The starting design is a nanobody of 125 residues directed at subunit IIB of a PTS fructose transporter from Bacillaceae. It lies across a loop and the following strand, reaching over to a neighbouring helix.

Target sequence: MKQFKVLSICGSGTVTSTMVAEKVKEEMALRGISLTTNTGKPTEALSLAQTGQYDVVVHTSPLPEGDYGIPRISSISCLTGIGEEEFFDEVEETLKSLS

Starting binder: QVQLQESGGGLVQAGGSLRLSCAASGRTSALLIMGWFRQAPGKEREFVATIMIVKGKTYYTDSVKGRFTISRDNAKNTVYLQMNSLKPDDTAVYYCAADTYRSPYYYRESAYYYWGQGTQVTVSS

Computed backbone of the complex, before any changes:
């Protein structure tokens, strides 16, 4: 089973991006999807995406325009608590579409 | 990187139909939104229709609702615009657009990073 790599981007700092990353990892595991996570800031998101090391970006903040080469999904629901199920559904469906 | 190539444009009489295709190549699995814009002579480019790749939800500008249908062939990474009941006012260059982020502002050009070269649609009276 492929283990996906997820990049978590938050503008408010490492604690928030780590919390989002942990929520995504835990929920995908419950859905049978194994992944690892790394965190980053919005200003480095494009360059990190372009390394080819990640399968998807989840982000709570706007990202710069550019050729990301991987899907980008808003994770603001993890901060607000509103619409989290729909967010996790989108992450799951997106990851499954990559294979 | 993603490349988009439109096809299917042409000359058609009013009341007729055309189907446009947009073939995506490159890292197409990264795309979360694909859509169509058009630019008539002397006018600004305007939103026509878009489809959300994962959930399949579609949106249309008011002037084409009921006449145009956007759809996607997942196996071929191709998006279609079926245009029925065409009017002279539909005459334009039609552009395919796509992005790796599903923006809530899908009707804006700024929501899309990748663009095709355009295909001409001419509707004669």
């Amino acid at each position: 089973m492929k283990q996906f790599k997820v990049l978590s981007i938050c503008g408010s700092g490492t604690v928030t991006s780590t919390m989002v990353a942990e929520k995504v990892k835990e929920e995908m595991a419950l859905r049978g999807i194994s992944l690892t996570t790394n965190t980053g800031k919005p200003t480095e998101a494009l360059s990190l995406a372009q390394t080819g090391q990640y399968d998807v970006v989840v982000h709570t903040s706007p990202l710069p325009e550019g050729d990301y080469g991987i899907p980008r999904i808003s994770s603001i629901s993890c901060l607000t608590g509103i619409g989290e199920e729909e967010f996790f559904d989108e992450v799951e469906e997106t990851l499954k579409s990559l294979s | 990187q993603v490349q988009l190539q439109e096809s299917g444009g042409g000359l058609v009489q009013a009341g007729g139909s055309l189907r446009l295709s947009c073939a995506a190549s490159g890292r197409t699995s990264a795309l979360l939104i694909m859509g169509w814009f058009r630019q008539a002579p002397g006018k600004e480019r305007e939103f026509v229709a878009t489809i959300m790749i994962v959930k399949g939800k579609t949106y249309y500008t008011d002037s084409v609702k009921g006449r145009f249908t956007i759809s996607r062939d997942n196996a071929k990474n191709t998006v279609y615009l079926q245009m029925n009941s065409l009017k002279p006012d539909d005459t334009a260059v039609y552009y395919c657009a796509a992005d790796t982020y599903r923006s809530p502002y899908y009707y804006r050009e700024s929501a899309y990073y990748y663009w095709g070269q355009g295909t001409q649609v001419t509707v004669s009276s």

Numbering runs sequentially along each chain, without an antibody scheme. Binder residues Q1, Y113 and Y114 gather around the target's D67, while R27, A30 and L32 of CDR1 follow the target loop from G69 to P71. In CDR3, D99, T100 and Y101 surround the target's R72, and R102 joins V54 of CDR2 at the helix. All structures and outcomes described here are computed, from predicted complexes scored at their interface, rather than measured.

## Variant 1: Y101E and R102M

Binder Y101 rests against the target's H59 and R72, and binder R102 forms a salt bridge with target E90. With both mutated, the score is about level, and the starting design remains the current lead.

The glutamate makes a hydrogen bond to target H59 and a salt bridge to R72, whereas the methionine merely touches E90. One ion pair gained may offset another lost.

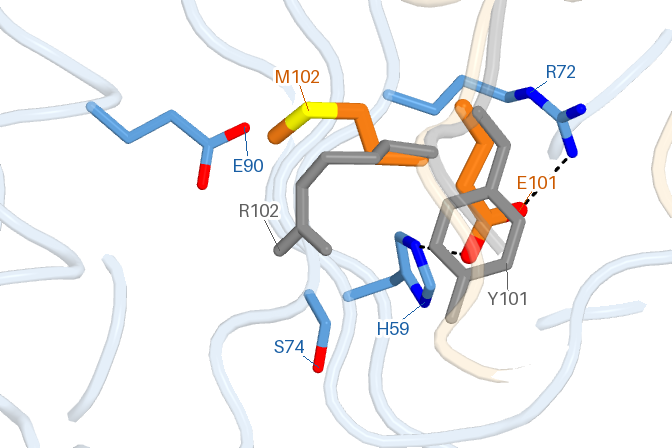
Y101E and R102M near target H59, R72 and E90, with old side chains gray, new ones orange and target residues blue. Only one of the repeated predictions is pictured each time, with dashes for its possible hydrogen bonds; the text goes by what most predictions agree on, which may be fewer bonds.

## Variant 2: L32V and Y113R

L32 in CDR1 contacts the target's P71, and Y113 in CDR3 lies against the target's G66 and D67. The variant underperforms badly in silico and is dropped.

No reliable pose emerges. Shortening the leucine or replacing the aromatic ring could each remove packing against the loop.

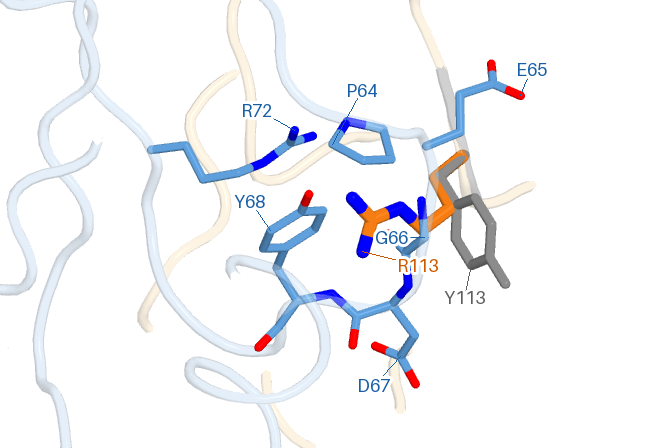
Y113R, laid onto the earlier design's pose, near target E65, G66 and D67.

## Variant 3: R27M and D99Q

Binder R27 hydrogen-bonds to the backbone of target G69, while binder D99 pairs with target R72. Together these mutations are expected to hurt greatly.

The binder cannot be placed with confidence. Methionine lacks arginine's hydrogen-bond donors and glutamine lacks aspartate's charge, so either loss may be responsible.

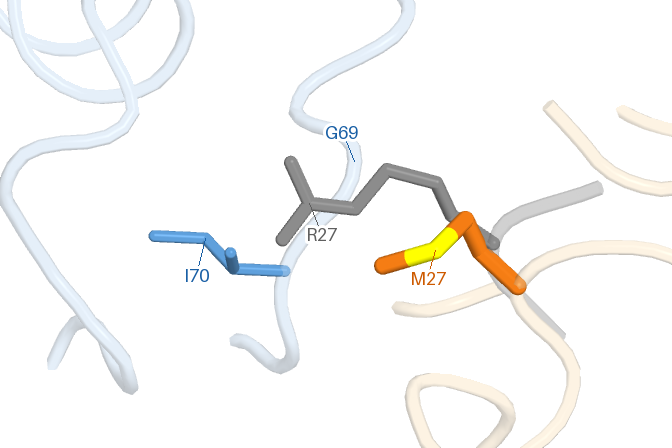
R27M beside target G69 and I70.

## Variant 4: Y114I

Y114, at the end of CDR3, both touches and hydrogen-bonds to the target's D67. Isoleucine here is far inferior by the score.

The pose becomes uncertain. This single mutation suggests that the tyrosine's hydroxyl, its ring or both help secure the loop.

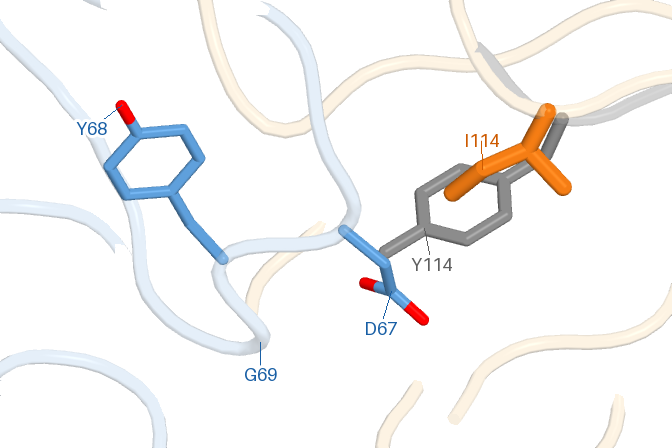
Y114I near target D67, Y68 and G69.

## Variant 5: Y113L

The binder's adjacent Y113 covers target G66 and D67. Exchanging it for leucine gives a variant that severely underperforms in silico.

Without a dependable pose the reason is an inference, but hydrophobicity alone seems insufficient. Glycine leaves the backbone exposed, and a flat ring may cover it better than a branched chain.

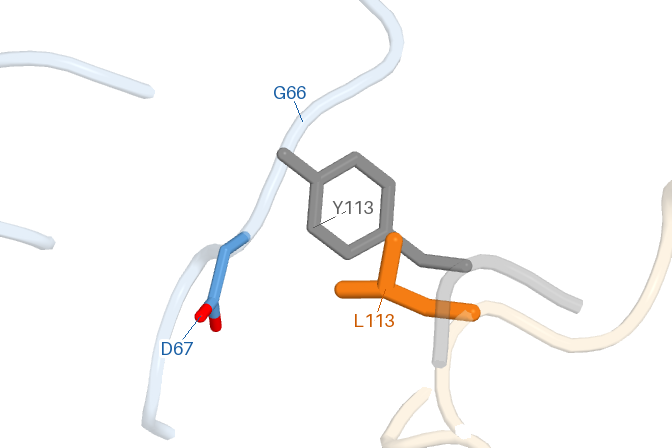
Y113L beside target G66 and D67.

## Variant 6: S29Q and V54L

S29 in CDR1 only grazes the target's P71 and L98, and V54 in CDR2 contacts the target's E93. The variant outperforms the starting design in silico and becomes the current lead.

Binder Q29 stays marginal, while L54 reaches target T94 as well as E93. Broader coverage of the helix plausibly explains the gain, although the mutations arrive together.

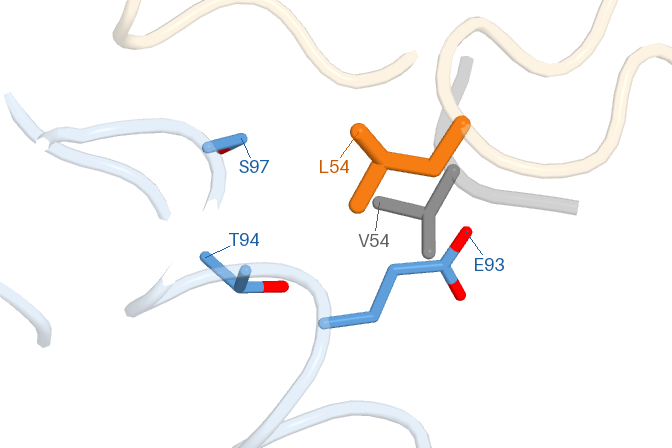
V54L near target E93, T94 and S97.

## Variant 7: Y101W and R102Y

In the current lead, Y101 still leans on target H59 and R72, and R102 still pairs with target E90. These two mutations are expected to hurt, and neither is kept.

Tryptophan preserves the packing and adds a hydrogen bond to target H59, but tyrosine meets E90 without a complementary charge. The likely cost is a lost salt bridge with no new one to compensate, though added bulk may contribute.

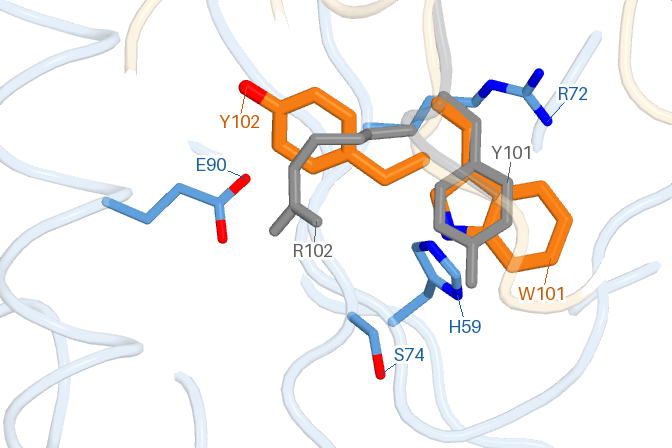
Y101W and R102Y near target H59, R72 and E90.

## Variant 8: Q29L, R102K and Y113H

Binder Q29 brushes target P71 and L98, R102 bridges to target E90, and Y113 covers target G66 and D67. By the score, the combination is far inferior to the current lead.

No convincing complex is predicted. Lysine retains the charge and position 29 has little contact, so suspicion falls on Y113H, though it is not isolated.

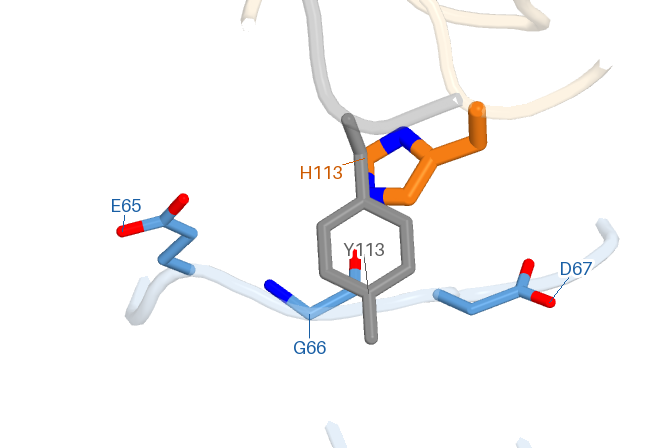
Y113H beside target E65, G66 and D67.

## Variant 9: A30W, Y101L and Y114N

Binder A30 sits against target G69 and I70, Y101 against target H59 and R72, and Y114 bonds to target D67. In silico, the variant underperforms by a wide margin.

Its placement is unresolved. Tryptophan may crowd the space that alanine occupies, but losing Y114, already costly in variant 4, could suffice.

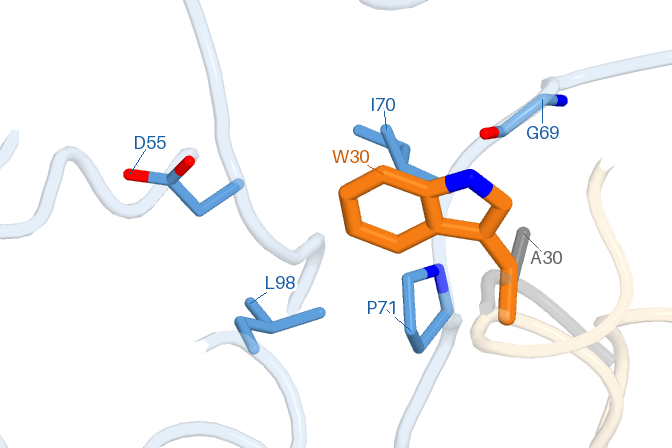
A30W near target G69, I70 and P71.

## Variant 10: Y101E

The binder tyrosine that contacts target H59 and R72 becomes glutamate, this time with R102 intact. The variant is superior by the score and takes over as the current lead, retaining S29Q and V54L.

E101 hydrogen-bonds to target H59 and lies along R72, forming a salt bridge with it. A carboxylate appears to complement this histidine and arginine patch better than a ring does. The result also hints that R102M masks a benefit in variant 1.

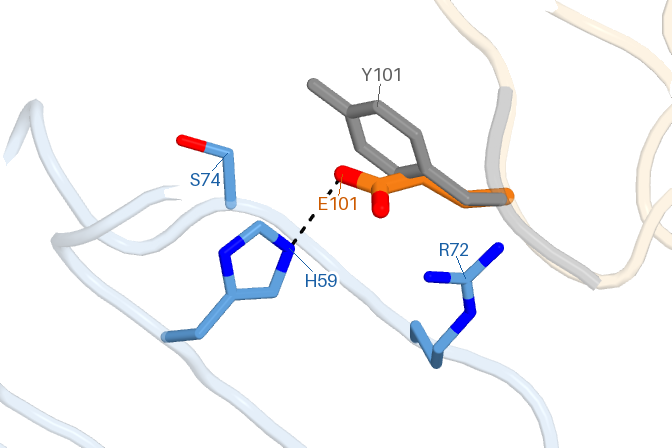
Y101E near target H59, R72 and S74.

## Variant 11: R102Q and Y113N

Binder R102 pairs with target E90, and Y113 now touches target E65 as well as G66 and D67. Placing amides at both positions is expected to hurt severely.

The prediction settles on no trustworthy pose. The missing charge may contribute, but the result resembles every earlier replacement of Y113.

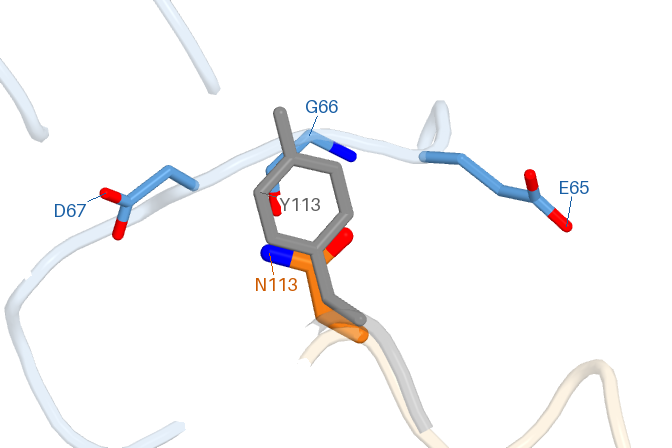
Y113N beside target E65, G66 and D67.

## Variant 12: R27T and K55H

Binder R27 touches target G69 and bonds to its backbone, while K55 of CDR2 rests on target E93. This pair heavily underperforms the current lead in silico.

New contacts cannot be assigned. Threonine may be too short to reach the loop, and the mostly neutral histidine may suit the acidic helix less well than lysine.

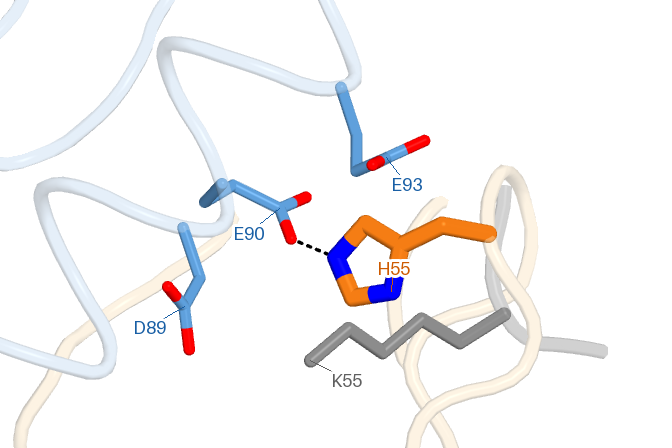
K55H near target D89, E90 and E93.

## Variant 13: T100S, R102I and P104K

In CDR3, T100 touches target I70 and hydrogen-bonds to target R72, including backbone to backbone. R102 pairs with target E90, and P104 has no steady contact. The variant is superior by the score, and all three mutations enter the current lead.

S100 keeps the hydrogen bonds but gives up target I70, I102 scarcely reaches target E90, and K104 finds no lasting partner. These local changes do not explain the gain. Elsewhere, binder Q29 now bonds to the backbone of target S97 and touches L98, while binder L54 extends to S97. The nanobody may have settled differently against the helix, but no single mutation can be credited.

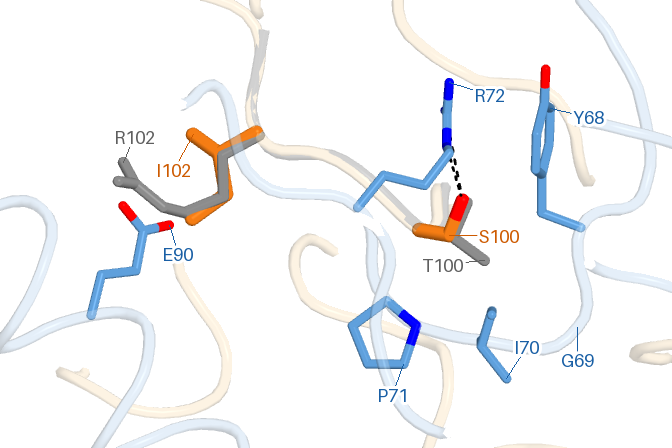
T100S and R102I near target I70, R72 and E90.

## Variant 14: R27D and D99N

Binder R27 now simply rests on target G69, and D99 keeps its salt bridge to target R72. The resulting variant is greatly inferior by the score.

Its orientation is indeterminate. Aspartate brings negative charge toward an already acidic loop, and asparagine removes an ion pair; either could account for the decline.

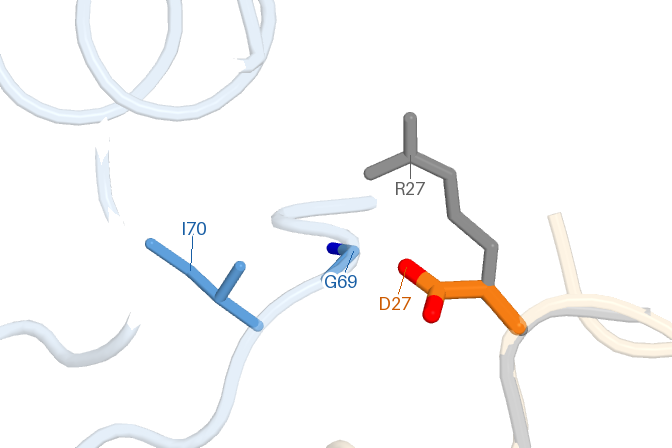
R27D, laid onto the earlier design's pose, beside target G69 and I70.

## Variant 15: S100L and Y113H

Binder S100 hydrogen-bonds to target R72, and Y113 lies over target G66 and D67. The two mutations are expected to hurt substantially.

No credible arrangement is found. Leucine has no hydroxyl and might disturb the backbone pairing, although losing Y113 could be explanation enough.

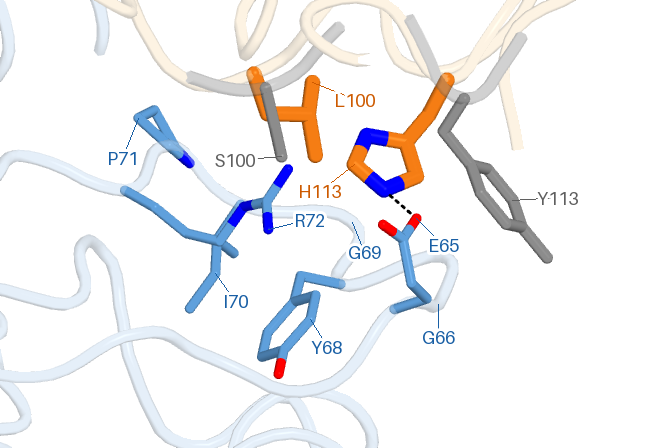
S100L and Y113H near target G66, I70 and R72.

## Variant 16: Q29S

Binder Q29, which bonds to the backbone of target S97 and contacts L98, reverts to serine. The variant performs about equally in silico, and the current lead keeps its glutamine.

Serine only skims target P71 and L98, so the glutamine's contacts seem to add little. This points to V54L as the useful mutation in variant 6, albeit on a different background.

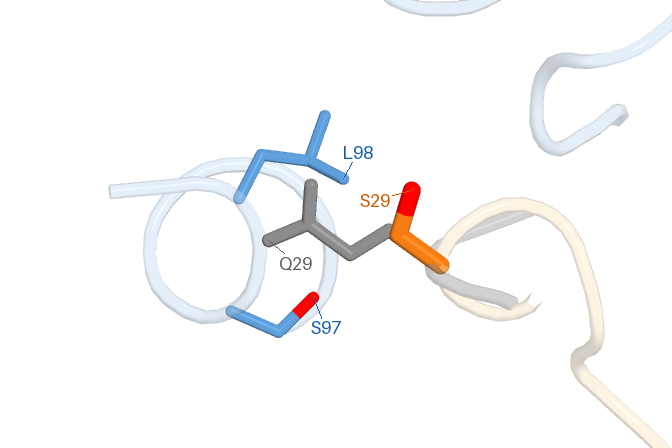
Q29S beside target S97 and L98.

## Variant 17: L32F

L32 of CDR1 sits against the ring of the target's P71. With phenylalanine in its place, the design sharply underperforms in silico.

The complex is no longer predicted reliably. A larger, rigid side chain probably fits poorly where the loop runs beside the helix.

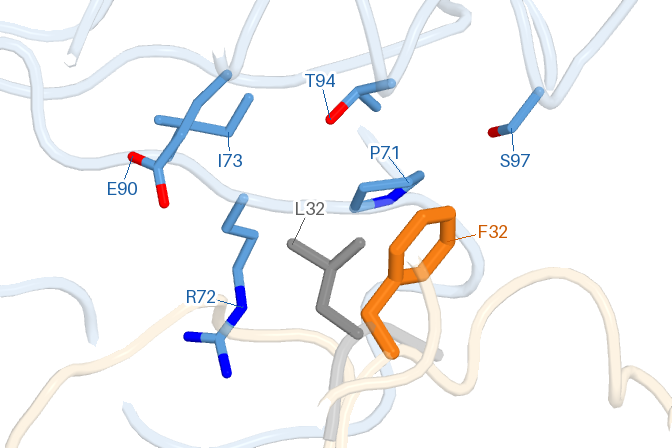
L32F near target P71, I73 and T94.

## The resulting design

The best design overall is variant 13, carrying S29Q, V54L, T100S, Y101E, R102I and P104K. It is far superior to the starting design by the score, and its interface is predicted with confidence.

Final binder: QVQLQESGGGLVQAGGSLRLSCAASGRTQALLIMGWFRQAPGKEREFVATIMILKGKTYYTDSVKGRFTISRDNAKNTVYLQMNSLKPDDTAVYYCAADSEISKYYYRESAYYYWGQGTQVTVSS

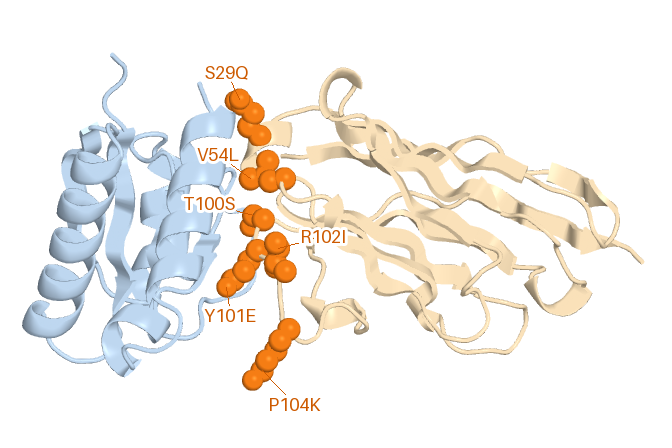
The whole final complex, with the target pale blue, the binder pale orange and side chains that differ from the start as orange spheres.

Along the target's loop, the predictions favor binder tyrosines at 113 and 114, against target G66 and D67, and a leucine at 32, against target P71. A single substitution at each of these positions is very costly. Binder R27, A30 and D99 also seem worth keeping, although they are changed only in combinations.

At the strand, the predictions favor acidic side chains at binder 99 and 101 around target R72, with a small hydroxyl-bearing residue at 100 preserving the hydrogen bonds. At the helix, they favor leucine at binder 54, beside K55, which forms a salt bridge with target E93 in the final design. Binder position 29 accepts serine or glutamine, and the salt bridge from 102 can be spared in at least one combination.

The changes to avoid, on this computed evidence, are replacing either loop-facing tyrosine, enlarging binder position 32, and stripping the charges from binder 27 and 99 together.